Client: The target is a nucleotidyltransferase domain-containing protein from Rubrivirga.

Target sequence: MSTHADPAEDPLVRPLVAQIVAEFDPLRVVLFGSRAAGTARPDSDVDLLVVMPDGTPRRRAMVEIGARLPRPGVGIDLLVTTPAVLAQHGDNPGLVYREILRTGRTLYDAKAAPLLARAVL

Starting binder: SKYKGAYSPEELLDKLFKEIEKKRKGILAKISKLSRPEKHLISEELYDLMEKHLEKKMKKLGKKKLSEKEVEEVLESIKKEAIEIVEKYEEQ

Computed backbone of the complex, before any changes:
């Protein structure tokens, strides 16, 4: 059995996250679903939760971000949320957010942006 | 939410889906054809709708907990609005 690889370094996932961050400046990007759980098949979808600022038109953002992403040869399920939605619904077991917050893998967090950027004046 | 009642959050959503299917046959099949992210948004919007009307019912009755019958009456009363929410995802 292959060693469980770090999803942040997955060649299917890494370019998607890089593109989202570069073009849309999200607050967070969280991987969820089978790839986050380590149960994915090679053809499994990439499931991403993109946290955008409060007030973001979420369905429009899902369409706009999805249109900009490279096609990795598997499906991409992109869900956009906001801090307010997570605060309201993050503990609701009837909605997807609770499981994402419990078992998802944060792949990008704007608050943890690389320190190297601060060293480049 | 302040709602406390006879049903879990998962049970509430399931019951609302069953109610809207009774009013408009085939709506669940339509939902099943949507993308998974769209299904998640629909579920969230339906929860917002349910919470709003359950809280309104609790305030009207002066209760902190609704019976099964009272919850079902609320779900029945919002079926049309719930269907309208789902229909916004048609054809985009």
């Amino acid at each position: 059995m292959s060693t469980h690889a770090d999803p942040a370094e997955d060649p299917l996932v890494r370019p998607l996250v890089a593109q989202i961050v570069a073009e849309f400046d999200p607050l967070r990007v969280v991987l969820f679903g089978s790839r986050a759980a380590g149960t994915a098949r090679p053809d499994s979808d990439v499931d991403l939760l993109v946290v955008m600022p409060d007030g973001t038109p979420r369905r429009r953002a899902m369409v706009e971000i999805g249109a900009r992403l490279p096609r990795p040869g598997v499906g991409i399920d992109l869900l956009v949320t906001t801090p307010a939605v997570l605060a309201q619904h993050g503990d609701n077991p009837g909605l997807v957010y609770r499981e994402i917050l419990r078992t998802g893998r944060t792949l990008y967090d704007a608050k943890a942006a690389p320190l190297l950027a601060r060293a480049v004046l | 939410s302040k709602y406390k009642g006879a049903y879990s959050p998962e049970e509430l959503l399931d019951k609302l889906f069953k109610e809207i299917e009774k009013k408009r046959k085939g709506i669940l099949a339509k939902i099943s054809k949507l993308s998974r992210p769209e299904k998640h948004l629909i579920s969230e919007e339906l929860y917002d709708l349910m919470e709003k009307h359950l809280e309104k019912k609790m305030k009207k009755l002066g209760k902190k907990k609704l019976s099964e019958k009272e919850v079902e009456e609320v779900l029945e009363s919002i079926k049309k609005e719930a269907i309208e929410i789902v229909e916004k995802y048609e054809e985009q």

Consultant: All structures and effects on binding discussed here are computed predictions, not laboratory measurements.

Client: The first round is Glu44→Tyr, in the binder's third helix. What happens?

Consultant: Predicted binding is far weaker. Glu44 forms a salt bridge with the target's Arg58, hydrogen-bonds to its Tyr97 and rests against its His89. Tyrosine is bulkier and cannot supply the negative charge, which may be why the variant has no reliable placement on the target.

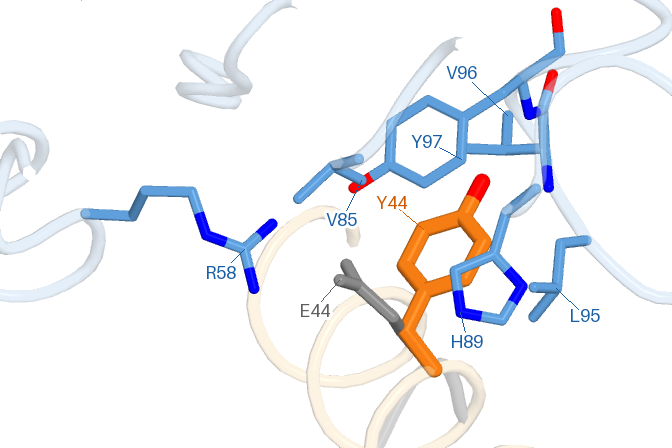
Glu44→Tyr overlaid on the earlier pose near target Arg58, His89 and Tyr97, with the old side chain gray, the new one orange and target residues blue. Throughout, dashed lines are the polar contacts of just the one model drawn; the discussion ignores those that don't recur across predictions.

Client: What about Leu13→Ser/Ser43→Tyr/Glu44→Leu?

Consultant: The modelled interface deteriorates sharply, leaving the binder's position uncertain. In the starting design, Leu13 only grazes the target's Gly94, and Ser43 its Leu95. Losing Glu44's salt bridge and hydrogen bond is the likeliest cause, though the three substitutions cannot be separated.

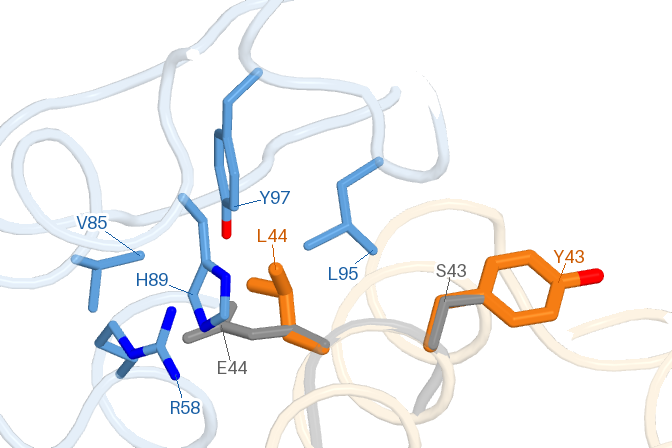
Glu44→Leu and Ser43→Tyr overlaid on the earlier pose, near target Arg58, Leu95 and Tyr97.

Client: And Val86→Ile, in the fourth helix?

Consultant: Predicted binding is essentially unchanged. Neither side chain makes lasting contact with the target, so the extra carbon has little to act on. The binder's Glu10 loses its touch on target Gly94 at no apparent cost. The starting design remains the running best.

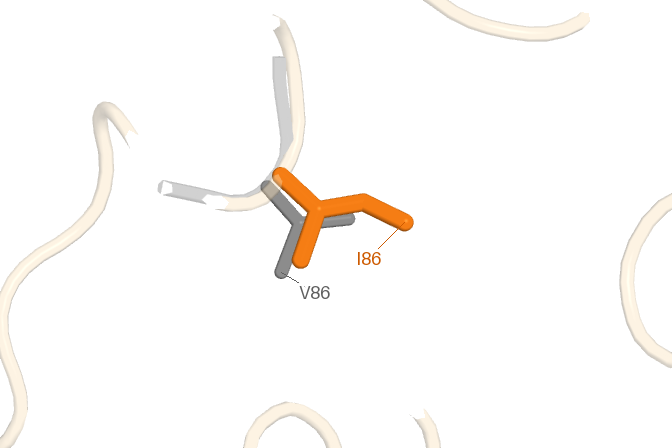
Val86→Ile, with no target residue near enough to draw.

Client: How does Glu38→Trp/Tyr47→Phe fare, both in the third helix?

Consultant: The pair is predicted to strengthen binding, and becomes the running best. Glu38 had a salt bridge with the target's Arg59; tryptophan instead lies against Arg59, Met62 and Val63. Its broad ring plausibly suits that helical surface, covering nonpolar side chains and the arginine's long stem. Phe47 keeps tyrosine's contacts with target Asn92, Gly94 and Leu95, so the hydroxyl looks dispensable. Neither substitution is tested alone, so the credit is shared.

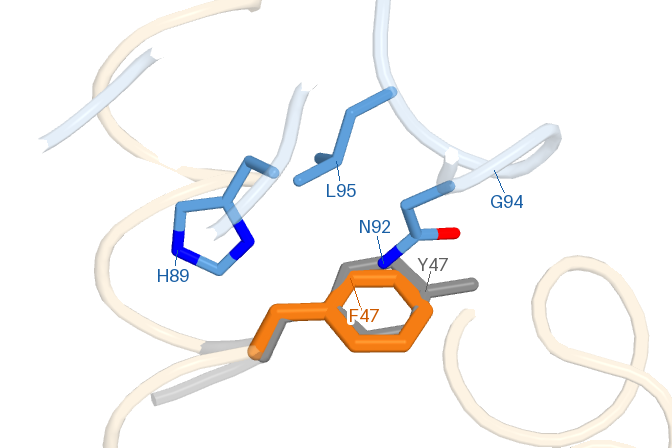
Tyr47→Phe beside target His89, Asn92, Gly94 and Leu95.

Client: What does Arg36→His/Pro37→Tyr do on that background?

Consultant: It is expected to hurt badly, and no dependable pose emerges. Arg36 forms salt bridges with an acidic cluster on the target: Asp45, Asp47 and Asp77. Histidine is shorter and mostly uncharged. Pro37 fits against the target strand at Asp77, Leu78 and Leu79, where tyrosine may be too large. Either change could be responsible.

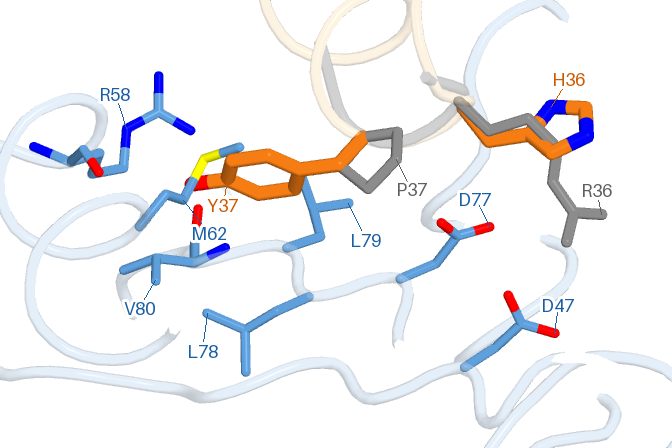
Arg36→His/Pro37→Tyr overlaid on the earlier pose, near target Asp47, Asp77, Leu78 and Leu79.

Client: What comes of Asp48→Asn?

Consultant: Predicted binding is stronger, and Asn48 joins the running best. Both side chains hydrogen-bond to the target's Gln88 and His89. Elsewhere, binder Leu13 gains contact with target Gly94 as Phe47 loses it, and binder Lys88 settles against target Arg59. These shifts offer no clear explanation, but a neutral amide, able to donate as well as accept hydrogen bonds, may suit this spot better than a charge.

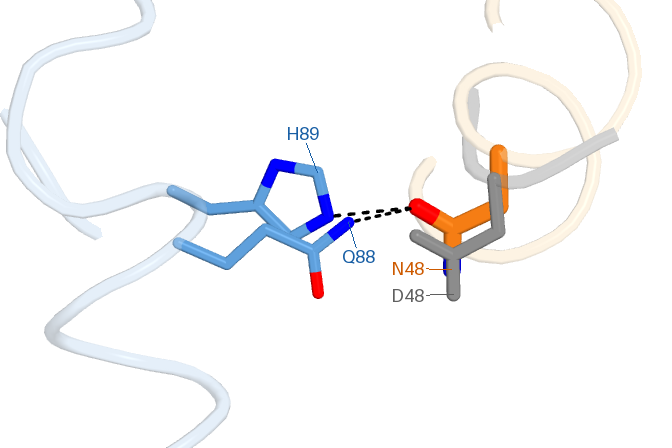
Asp48→Asn beside target Gln88 and His89.

Client: Next is Ser43→Ile/Val86→Ile.

Consultant: Here the modelled interface deteriorates greatly, and the binder cannot be placed with confidence. Ser43 had only brushed the target's Leu95, and Val86 had no regular partner. Since Val86→Ile was neutral earlier, suspicion falls on Ile43, but the contacts do not account for so large a drop.

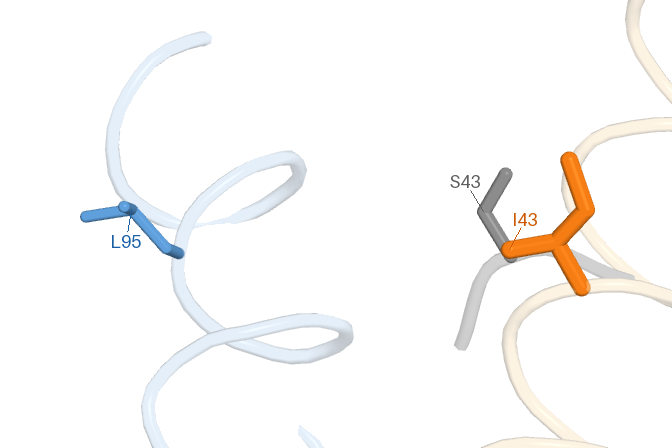
Ser43→Ile near target Leu95.

Client: And with another third-helix substitution, Lys39→Ile/Ser43→Ile/Val86→Ile?

Consultant: This combination is expected to help, and all three enter the running best. Ile43 now nestles against the target's Leu95, a natural hydrophobic pairing. Target Gly94 regains contact with binder Phe47 while losing Glu10 and Leu13. Only Lys39→Ile distinguishes this round from the previous one, yet neither lysine nor isoleucine there holds a target contact. It might act through the binder's own helix, but the contacts leave the reversal unexplained.

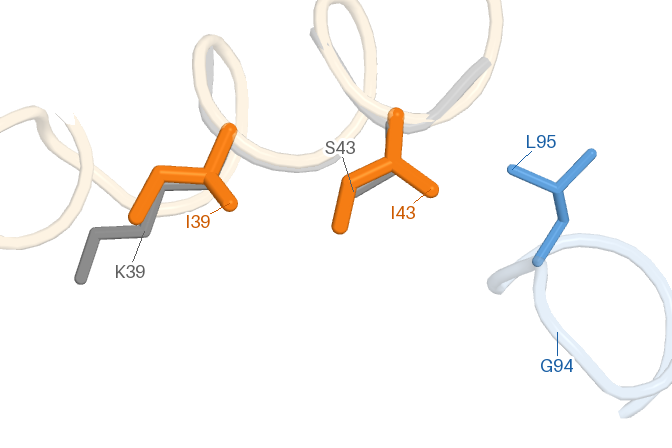
Ser43→Ile and Lys39→Ile, with target Gly94 and Leu95.

Client: How about Pro9→Tyr/Asn48→Asp?

Consultant: Binding is predicted to weaken. In the first helix, Tyr9 keeps proline's contact with target Pro93 and adds Asn92, while Asp48 still hydrogen-bonds to target Gln88 and His89. However, binder Glu10 loses Pro93, Phe47 loses Asn92, and Glu51 loses a hydrogen bond to Gln88. The result fits the earlier preference for Asn48, although the larger Tyr9 may also disturb the fit along this loop.

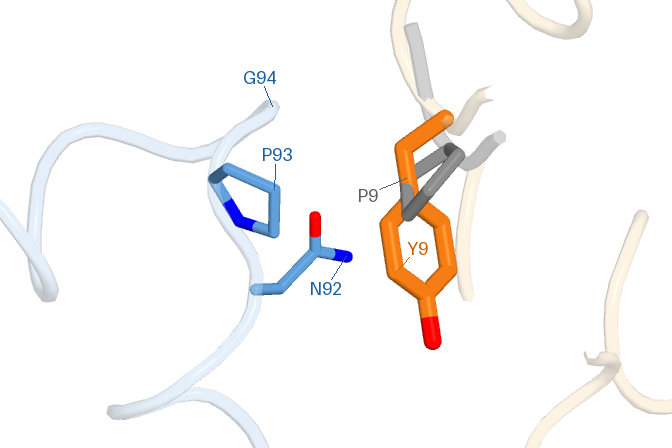
Pro9→Tyr beside target Asn92, Pro93 and Gly94.

Client: What is the outcome for His40→Leu/Leu41→Arg?

Consultant: Predicted binding is much weaker, with no trustworthy arrangement of the complex. His40 sits against the target's Leu79 and Val96, and Leu41 against its Met62 and Leu79. Arginine would bring a positive charge into this hydrophobic patch, close to target Arg58 and Arg59. That seems unfavorable, but losing the histidine ring could matter too.

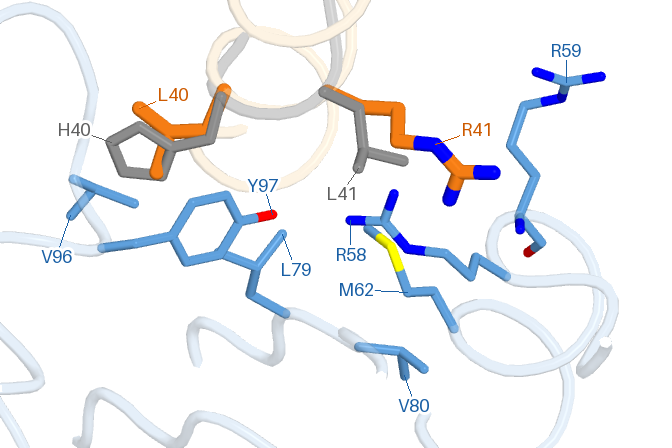
His40→Leu/Leu41→Arg overlaid on the earlier pose, near target Arg58, Arg59, Met62, Leu79 and Val96.

Client: Does Lys88→Met, in the binder's fourth helix, change anything?

Consultant: The modelled interface is about as good as before. Lys88 puts a positive charge near the target's Arg59, and methionine removes it while only skimming that arginine. Any repulsion is presumably mild, perhaps screened by water. The running best keeps lysine.

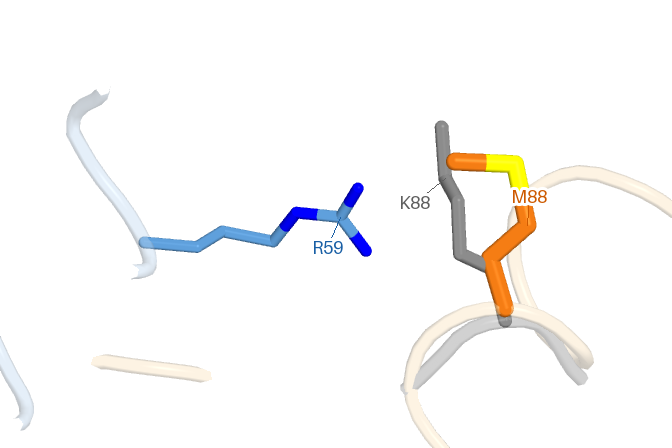
Lys88→Met beside target Arg59.

Client: What about Glu44→Ile?

Consultant: It is predicted to weaken binding severely, and the pose becomes unreliable. Isoleucine can neither pair with the charge of target Arg58 nor hydrogen-bond to Tyr97. It is much smaller than the tyrosine tried earlier, which suggests that missing polar interactions matter more than excess bulk.

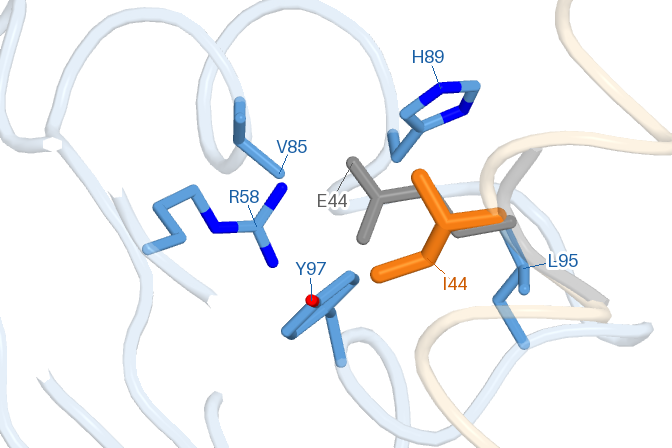
Glu44→Ile overlaid on the earlier pose, near target Arg58, His89 and Tyr97.

Client: And Glu44→Pro?

Consultant: Predicted binding again falls steeply, with no settled position for the binder. Proline gives up the same bonds to target Arg58 and Tyr97. It also lacks the backbone hydrogen that a helix needs, so it may additionally distort the helix carrying most of the interface.

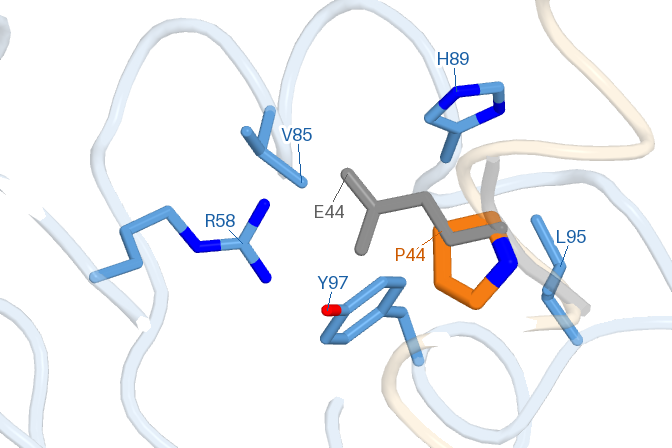
Glu44→Pro overlaid on the earlier pose, near target Arg58, His89 and Tyr97.

Client: How does Glu10→Gln do, in the first helix?

Consultant: It makes no real difference to predicted binding and is not carried forward. Glutamine touches the target's Pro93 just as glutamate does. The two are similar in size and shape, so this contact appears not to depend on charge.

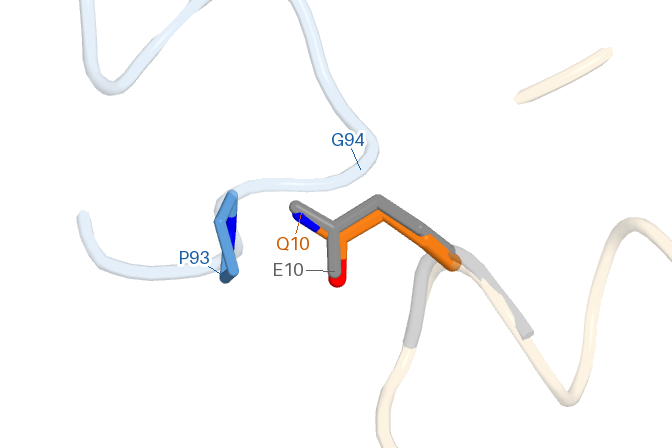
Glu10→Gln beside target Pro93 and Gly94.

Client: What follows from Arg36→Leu/Phe47→Leu/Asn48→Lys?

Consultant: A large deterioration of the modelled interface, with no convincing pose. Leu36 cannot form salt bridges with the target's aspartates. Leu47 replaces the ring lying along target Asn92, Gly94 and Leu95, and Lys48 puts a long, charged chain where an amide bonded to target Gln88 and His89. Each could contribute.

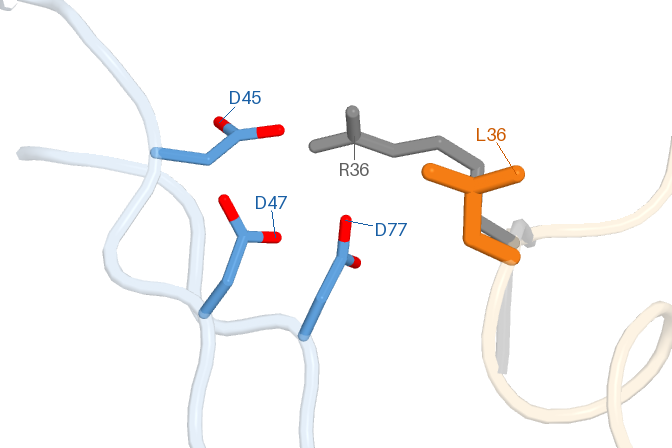
Arg36→Leu overlaid on the earlier pose, near target Asp45, Asp47 and Asp77.

Client: What about Arg36→Tyr alone?

Consultant: By itself it is expected to hurt greatly, leaving the binding mode unresolved. This round isolates the position. Arginine's positive tip can share hydrogen bonds among target Asp45, Asp47 and Asp77, whereas tyrosine offers a neutral ring and a hydroxyl. The cluster appears to need that positive charge.

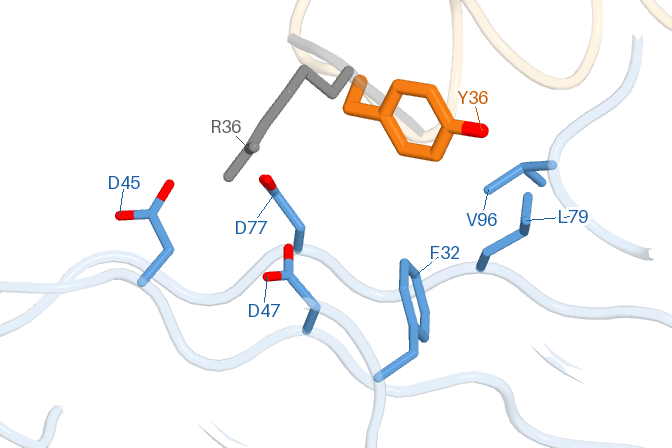
Arg36→Tyr overlaid on the earlier pose, near target Phe32, Asp45, Asp47 and Asp77.

Client: And Glu10→Asp/Arg36→His?

Consultant: Predicted binding is far weaker, and the binder's placement is doubtful. Shortening Glu10 may cost its contact with target Pro93, but the more probable cause is histidine's inability to replace arginine's salt bridges. This time the drop comes with Pro37 intact.

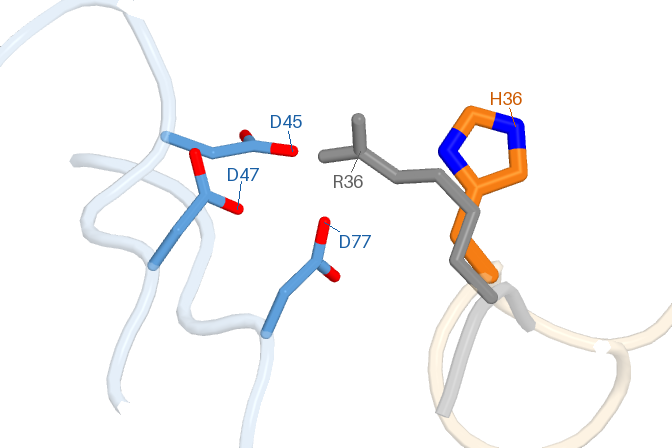
Arg36→His near target Asp45, Asp47 and Asp77.

Client: How does Glu10→Asp/Glu51→Leu compare?

Consultant: The modelled interface deteriorates, though less drastically. Asp10 no longer reaches the target's Pro93, and Leu51, in the third helix, cannot keep glutamate's hydrogen bond to target Gln88. Binder Phe47 also slips from target Asn92. The blame cannot be divided, but Asp10's presence in this milder result points to His36 as the main problem in the previous round.

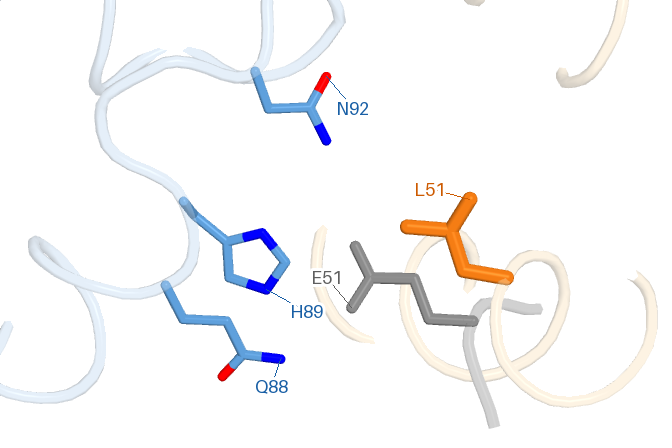
Glu51→Leu near target Gln88, His89 and Asn92.

Client: What happens with Glu10→Leu/Arg36→Met?

Consultant: The pair is predicted to weaken binding greatly, and yields no credible pose. Methionine is long and flexible like arginine but has no charge to offer target Asp45, Asp47 and Asp77. Leu10's effect beside target Pro93 cannot be read separately, but every variant lacking Arg36 has fared this way.

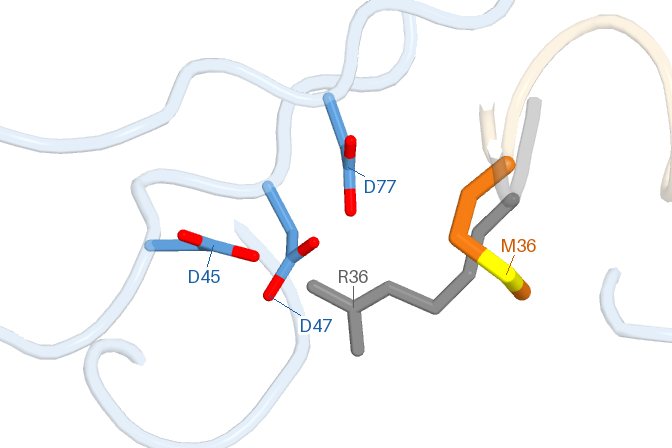
Arg36→Met overlaid on the earlier pose, near target Asp45, Asp47 and Asp77.

Client: Which design is best overall?

Consultant: The one from round eight, carrying Glu38→Trp/Lys39→Ile/Ser43→Ile/Tyr47→Phe/Asp48→Asn/Val86→Ile. Its predicted binding is far stronger than the starting design's, and its interface is modelled with confidence.

Its sequence: SKYKGAYSPEELLDKLFKEIEKKRKGILAKISKLSRPWIHLIIEELFNLMEKHLEKKMKKLGKKKLSEKEVEEVLESIKKEAIEIIEKYEEQ

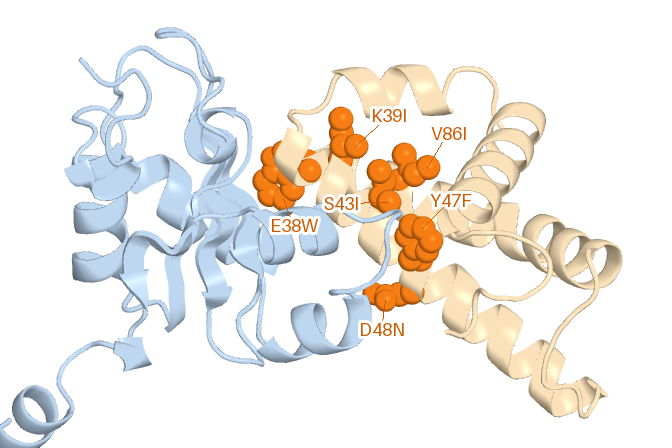
The whole final complex, with the target pale blue, the binder pale orange and side chains that differ from the start as orange spheres.

Client: So what does this target want from a binder?

Consultant: The predictions favor a helix with two charged anchors: Arg36 facing the target's Asp45, Asp47 and Asp77, and Glu44 facing its Arg58 and Tyr97. Between them, the best design places compact Pro37, His40 and hydrophobic Leu41 around target Leu79, and a broad Trp38 over target Arg59, Met62 and Val63. Ile43 and aromatic Phe47 cover target Leu95 and its loop, though Ile43 is favored only with Ile39 present. Toward target Gln88, the predictions favor hydrogen-bonding side chains, with neutral Asn48 preferred to aspartate and Glu51 retained. Binder positions 10, 86 and 88 tolerate the similar-sized glutamine, isoleucine and methionine, respectively.

Above all, the predictions argue against replacing either anchor with an uncharged residue. More tentatively, since these changes came with others, they discourage bulk at binder positions 9 and 37, positive charge at 41, and stripping the polar contact from 51.